Scientist: The target is a glutaredoxin family protein from Paracoccaceae: MSHSNVEIYTTPTCPDCATLKRWLAAQGVHYVERDLTNPRIAEEARRRTGLRVAPITLVDGKAIWGTAAQQLPRLRRLLAADHAF

The starting nanobody, numbered sequentially along its chain, is: QVQLQESGGGLVQAGGSLRLSCAASGRTSSIFSMAWFRQTPGKEREFVAAIYLDDGSTLYADSVKGRLTISRGNAKNTVSLQMNVLKPDDTAVYYCAASSEDTGTEWGYWGQGTQVTVSS

Computed backbone of the complex, before any changes:
Amino acid sequence: MSHSNVEIYTTPTCPDCATLKRWLAAQGVHYVERDLTNPRIAEEARRRTGLRVAPITLVDGKAIWGTAAQQLPRLRRLLAADHAF
Amino acid sequence: QVQLQESGGGLVQAGGSLRLSCAASGRTSSIFSMAWFRQTPGKEREFVAAIYLDDGSTLYADSVKGRLTISRGNAKNTVSLQMNVLKPDDTAVYYCAASSEDTGTEWGYWGQGTQVTVSS
């Protein structure tokens, strides 16, 4: 249940980021937030995922990208498998 | 275990169009997304567009929105990049990439690249 390593790359004014964080919190999922306005963090995201545009959610190192609407179905499947046990 | 083959590159005048294609072969059942990146000499490889193969939803770099369109092809595990209103700044080697469950990195499979040259 609680052992997926979840990180999310965000910016302060990103509505999709806010939606995803609210959803993760509602699911009881602990996540680490990384702020893409910091140039070092942006370069880290590029090296890890090839991407620089928020939101980027990593679940155990695998990137889920796109808007909140694009990400949520994938996150539900991935994290529901963890929770179903 | 996955091979990616790009096609469709070439020389075109500014304002023109090209269509790139990429086909994945081999152990393709684990591929869940494909993307295009591009690189000019002396610069880092840059993200262009990505698509999820299951539902066709897409992501674009800001620099290409409205001009370049990624789509799934008719054949399974094939994607294309429609490139319209091309500018000299679009000159680059374009690489196809794929993400799969089999690799430890996000874009674990890459094609050899295809050159796109846009002259003024």

Colleague: All structures and outcomes here are computed predictions, untested by experiment.

Scientist: What does leucine in place of Glu101 do in the binder's CDR3?

Colleague: The glutamate only grazes target Lys62. This mutant is superior by the score and becomes the current lead. Leucine brushes target Lys62 and Leu78, while binder Thr103 and Thr105 gain hydrogen bonds to that lysine, so the benefit may come from how the loop settles.

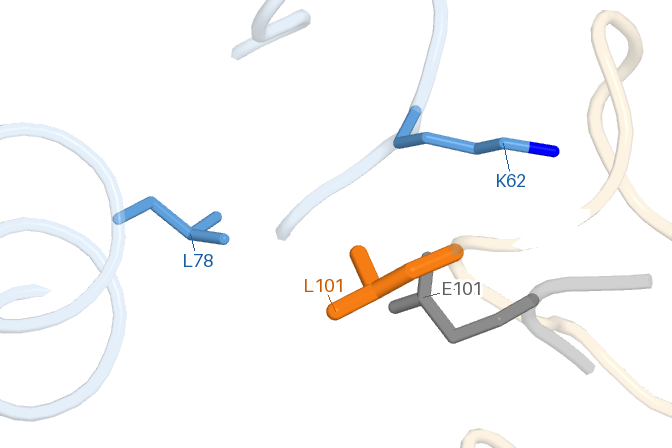
Leucine in place of Glu101 near target Lys62 and Leu78, with the old side chain gray, the new one orange and target residues blue. Only one of the repeated predictions is pictured each time, with dashes for its possible hydrogen bonds; some don't hold up in repeat predictions, and the text doesn't count them.

Scientist: What about leucine in place of Phe32, arginine in place of Tyr52, lysine in place of Ser100 and isoleucine in place of Gly104?

Colleague: Phe32 in CDR1 rests against target Ile64. Tyr52 in CDR2 lies against target Trp65 and Arg74 and hydrogen-bonds to the Trp65 backbone. Ser100 bonds through its backbone to target Lys62, which Gly104 skims. Predicted binding is far weaker, and no reliable pose emerges. Added positive charge near target Arg74 and Lys62 may contribute.

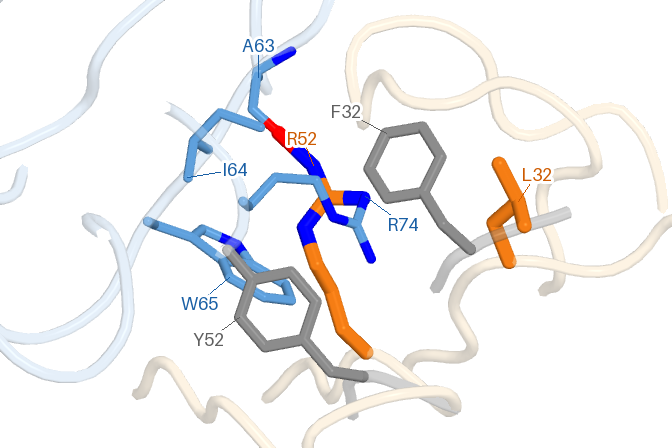
Arginine in place of Tyr52 and leucine in place of Phe32, with target Ile64, Trp65 and Arg74.

Scientist: And within CDR2, leucine in place of Ile51, phenylalanine in place of Tyr52, asparagine in place of Asp54 and glycine in place of Ser57?

Colleague: Ile51 brushes target Trp65, which Tyr52 holds. Asp54 forms salt bridges with target Arg74 and Arg77, and Ser57 meets target Gln70. The mutant is far inferior by the score and cannot be placed confidently. Losing both the hydroxyl and the negative charge is a plausible cause.

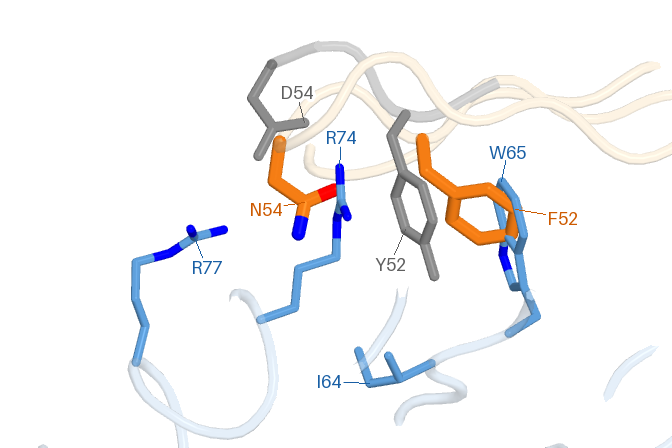
Phenylalanine in place of Tyr52 and asparagine in place of Asp54, overlaid on the earlier pose near target Trp65, Arg74 and Arg77.

Scientist: How does methionine in place of Ser99 fare?

Colleague: That CDR3 serine has no steady target contact. With methionine, predicted binding is weaker. It reaches target Ala63, but binder Ser100 and Thr103 each lose a hydrogen bond to target Lys62, which may outweigh the new packing.

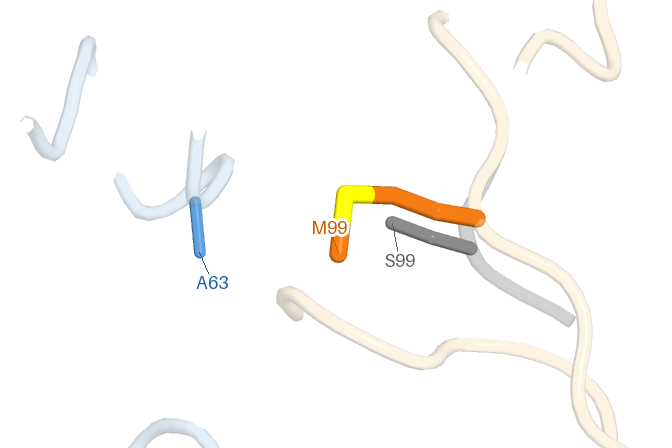
Methionine in place of Ser99 beside target Ala63.

Scientist: Suppose we have isoleucine in place of Ala50, tyrosine in place of Asp55 and threonine in place of Trp107?

Colleague: Ala50 sits against target Trp65, Asp55 pairs with target Arg74, and Trp107 hydrogen-bonds to the backbone of target Thr49. Expected binding is much weaker, with no dependable pose. Crowding at position 50 or removal of either polar contact could be responsible.

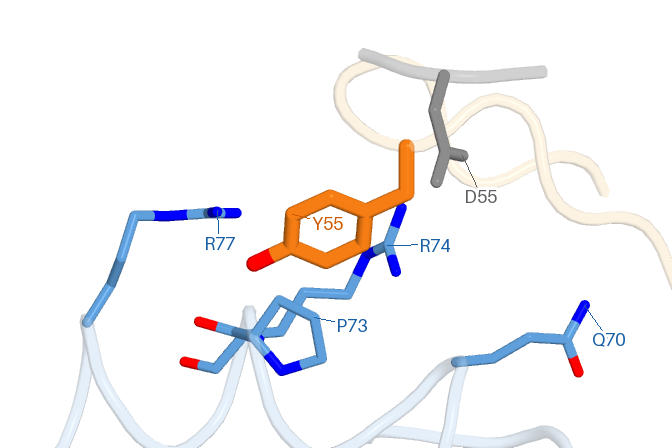
Tyrosine in place of Asp55, overlaid on the earlier pose near target Gln70, Pro73, Arg74 and Arg77.

Scientist: What if methionine in place of Ser99 comes with valine in place of Thr103 and proline in place of Glu106?

Colleague: Ser99 lacks a steady partner, and Thr103 hydrogen-bonds to target Lys62. Glu106 touches target Thr49 and Ala63, bonding to the latter's backbone. By the score this combination is superior, and it becomes the current lead. Proline nestles against target Arg48, Thr49, Gly61 and Ala63, methionine meets Lys62 and Ala63, and valine grazes Lys62. Since methionine alone is unfavorable, one or both companions presumably matter, perhaps through proline's broad packing and rigidity.

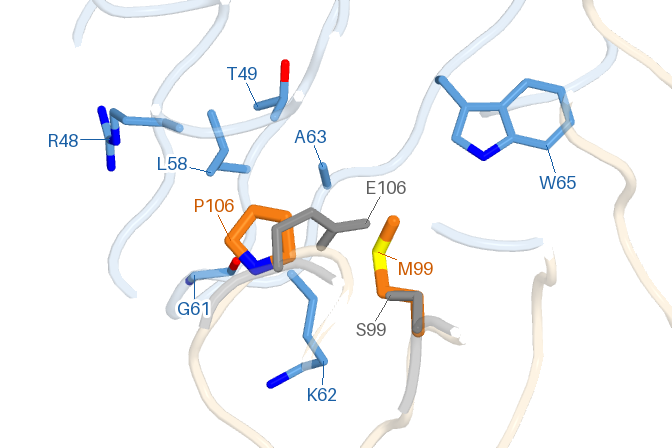
Proline in place of Glu106 and methionine in place of Ser99, with target Arg48, Thr49, Gly61, Lys62 and Ala63.

Scientist: How about tryptophan in place of Asp54, glycine in place of Ser100 and valine in place of Gly104?

Colleague: Asp54 bridges target Arg74 and Arg77, Ser100 now only brushes target Lys62, and Gly104 skims target Asp60 and Gly61. Modelled binding is far weaker. Tryptophan leans on Arg74, glycine has no steady contact, and valine touches only lightly. Packing probably cannot replace the two salt bridges, though that change is not isolated.

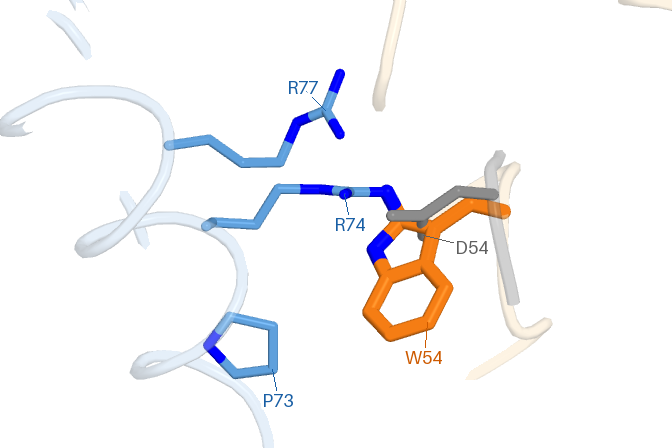
Tryptophan in place of Asp54 near target Pro73, Arg74 and Arg77.

Scientist: Take glycine in place of Tyr52, isoleucine in place of Leu59, phenylalanine in place of Ser100 and proline in place of Gly104. What happens?

Colleague: Tyr52 and Leu59 both press against target Trp65, while Ser100 and Gly104 lightly touch the target's Asp60 to Lys62 stretch. The result is far inferior by the score, and its pose is uncertain. Stripping the ring away from Trp65 is one likely contributor.

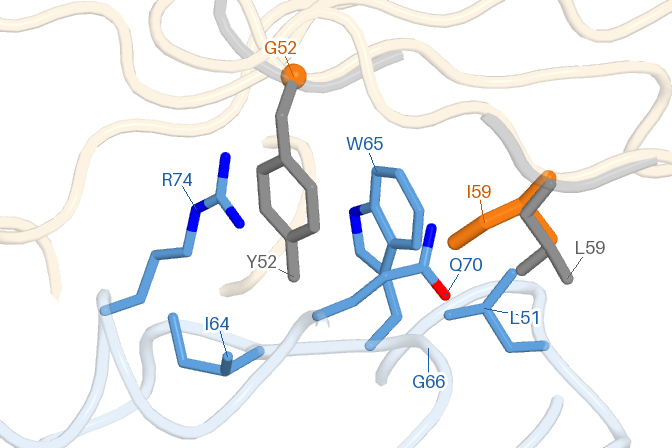
Isoleucine in place of Leu59 and glycine in place of Tyr52, overlaid on the earlier pose near target Leu51, Trp65 and Arg74.

Scientist: And valine in place of Thr105?

Colleague: Thr105 just reaches target Gly61. Predicted binding is essentially unchanged, so the current lead keeps threonine. The similarly shaped valine makes the same glancing contact, suggesting that the hydroxyl matters little.

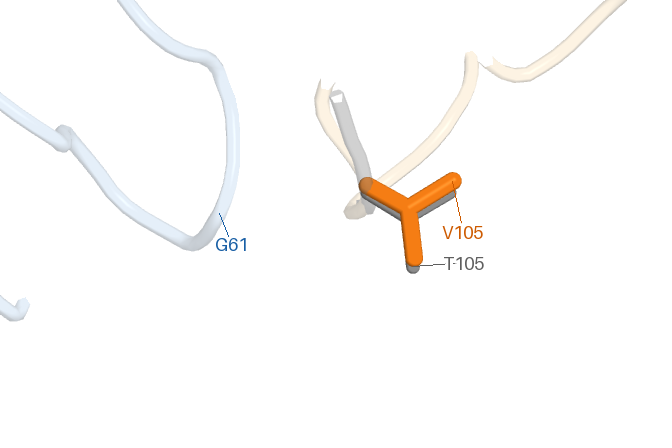
Valine in place of Thr105 beside target Gly61.

Scientist: What comes of alanine in place of Ser33, serine in place of Thr58, glutamine in place of Met99 and arginine in place of Gly104?

Colleague: Ser33 hydrogen-bonds to target Trp65, and the Thr58 backbone to target Gln70. Met99 lies against target Lys62 and Ala63, and Gly104 grazes target Asp60 and Gly61. Predicted binding is stronger, and all four changes enter the current lead. Alanine packs against Trp65, glutamine bonds to the Ala63 backbone, and arginine forms a salt bridge with Asp60, while serine has no steady contact. Binder Glu44 also gains a bridge to target Arg47. The new polar pairings may explain the gain, but no single change can be credited.

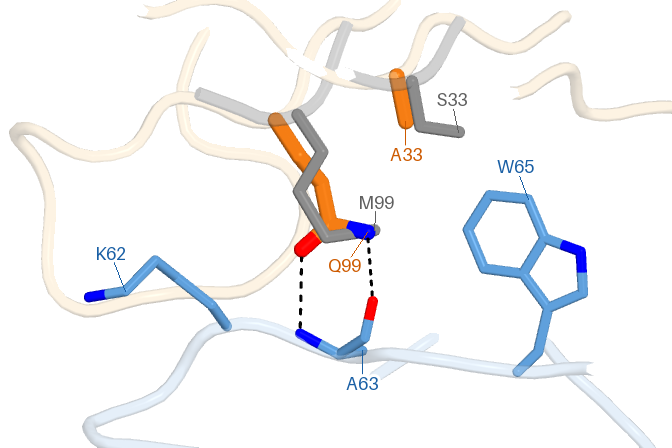
Glutamine in place of Met99 and alanine in place of Ser33, with target Lys62, Ala63 and Trp65.

Scientist: What does valine in place of Gln99 do?

Colleague: Gln99 touches target Ala63 and bonds to its backbone. Valine is inferior by the score. It only brushes target Lys62, Ala63 and Trp65, so the position seems to favor a side chain both long and polar enough to make that bond.

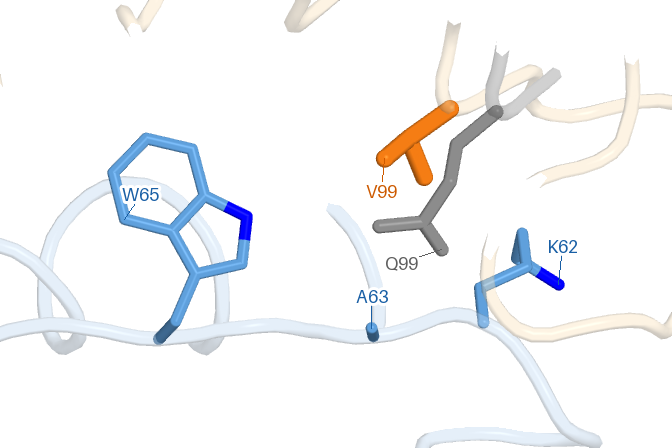
Valine in place of Gln99 near target Lys62, Ala63 and Trp65.

Scientist: And phenylalanine in place of Tyr52, glutamate in place of Asp55, aspartate in place of Leu59 and glycine in place of Arg104?

Colleague: Tyr52 holds target Trp65 and Arg74, Asp55 pairs with that arginine, and Arg104 pairs with target Asp60. Leu59 covers target Leu51, Val53 and Trp65. Computed binding is much weaker, without a trustworthy pose. Putting a charge on that hydrophobic patch may be costly, as may removing Asp60's partner.

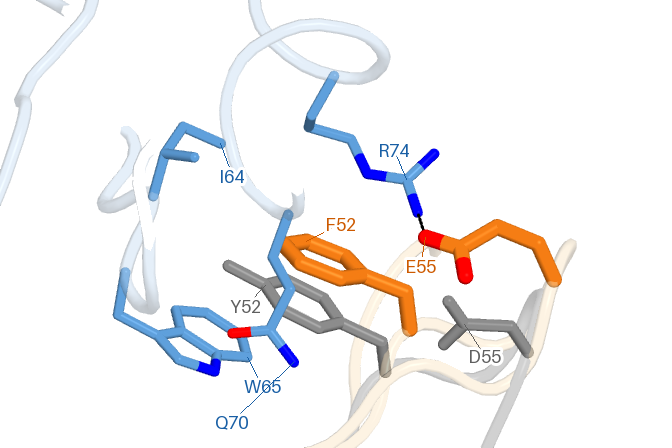
Phenylalanine in place of Tyr52 and glutamate in place of Asp55, with target Trp65, Gln70 and Arg74.

Scientist: What about isoleucine in place of Tyr52 alone?

Colleague: Tyrosine contacts target Trp65 and Arg74 and bonds to the Trp65 backbone. By the score, isoleucine is far inferior. It still meets Trp65 but loses the bond and the Arg74 contact, and binder Phe32, Ala33 and Phe37 lose packing too. A short, branched chain probably cannot substitute for the flat ring.

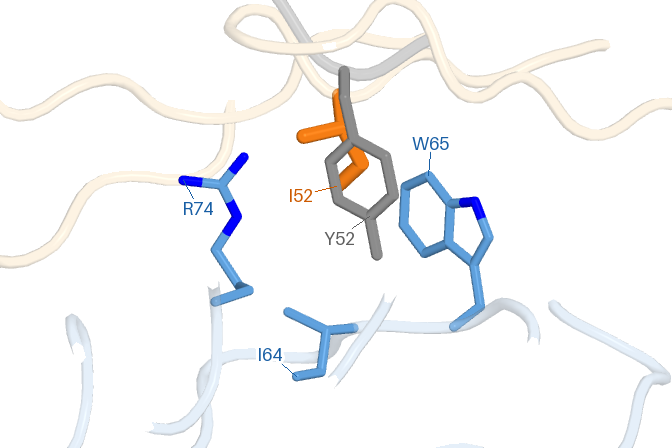
Isoleucine in place of Tyr52 near target Ile64, Trp65 and Arg74.

Scientist: And threonine in place of Tyr52?

Colleague: The same contacts with target Trp65 and Arg74 are involved. Predicted binding is far weaker, and no convincing pose appears. Threonine offers a hydroxyl but presumably lacks the necessary reach and surface.

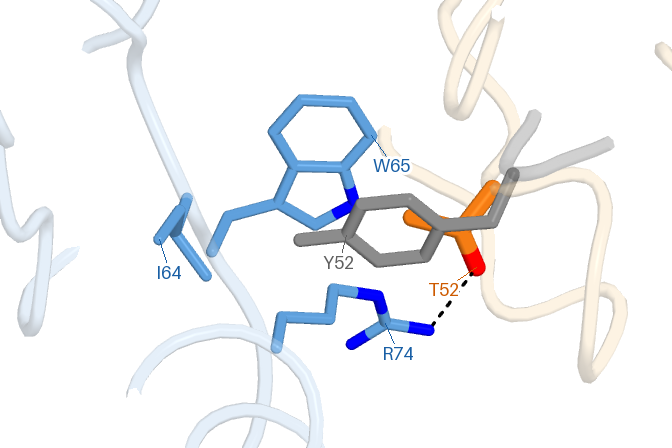
Threonine in place of Tyr52 near target Ile64, Trp65 and Arg74.

Scientist: How does phenylalanine in place of Tyr52 fare by itself?

Colleague: It removes only the hydroxyl from the ring lying against target Trp65 and Arg74. The mutant is inferior by the score, though less so than with isoleucine or threonine. Phenylalanine packs against target Ile64, Trp65 and Arg74 without the backbone bond, suggesting that ring and hydroxyl both count.

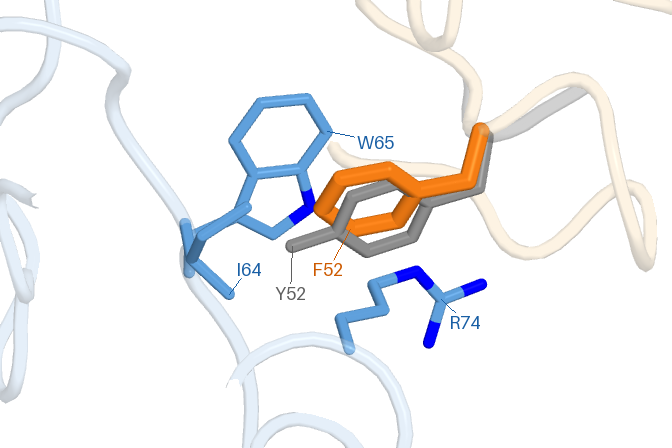
Phenylalanine in place of Tyr52 near target Ile64, Trp65 and Arg74.

Scientist: What about serine in place of Ala33, arginine in place of Gln99, asparagine in place of Arg104 and glutamate in place of Pro106?

Colleague: Ala33 meets target Trp65, Gln99 bonds to target Ala63, Arg104 pairs with target Asp60, and Pro106 rests on target Arg48, Thr49 and Ala63. Modelled binding is much weaker. Serine only grazes Trp65, arginine lies against target Lys62, asparagine has no steady partner, and glutamate retains just Thr49. The lost hydrogen bond, salt bridge and packing probably add up.

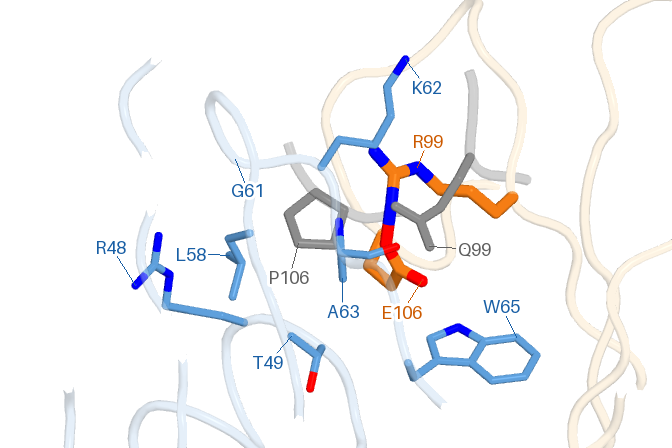
Glutamate in place of Pro106 and arginine in place of Gln99, with target Arg48, Thr49, Lys62 and Ala63.

Scientist: Which design is best overall?

Colleague: The current lead, carrying Ala33, Ser58, Gln99, Leu101, Val103, Arg104 and Pro106. It is far superior to the start by the score, and its interface is confidently predicted.

Its sequence is: QVQLQESGGGLVQAGGSLRLSCAASGRTSSIFAMAWFRQTPGKEREFVAAIYLDDGSSLYADSVKGRLTISRGNAKNTVSLQMNVLKPDDTAVYYCAAQSLDVRTPWGYWGQGTQVTVSS

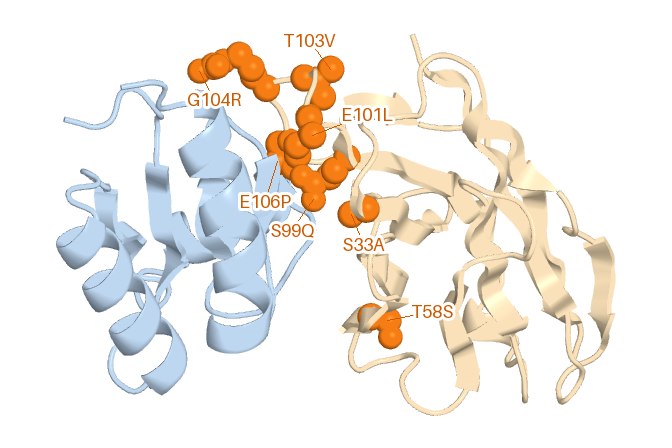
The whole final complex, with the target pale blue, the binder pale orange and side chains that differ from the start as orange spheres.

Scientist: So what does this target want from a binder?

Colleague: The predictions most clearly favor tyrosine at binder position 52, with its ring against target Trp65 and Arg74 and its hydroxyl reaching the backbone. Small residues at 33 and 50 and hydrophobic Leu59 surround the same tryptophan, while Phe32 covers target Ile64. At 99, glutamine is favored over valine, apparently for its bond to the backbone of target Ala63.

Combined changes suggest, less directly, aspartates at 54 and 55 facing the target's Arg74 and Arg77 patch, arginine at 104 facing target Asp60, and proline at 106 and tryptophan at 107 beside target Thr49. The binder's framework also takes part, though it is never varied: Phe37 and Phe47 sit on target Gly50, and Glu44 pairs with target Arg46 and Arg47.

The predictions argue against losing the ring or hydroxyl at 52 and, more tentatively, against removing the CDR2 negative charges or putting a charge at 59.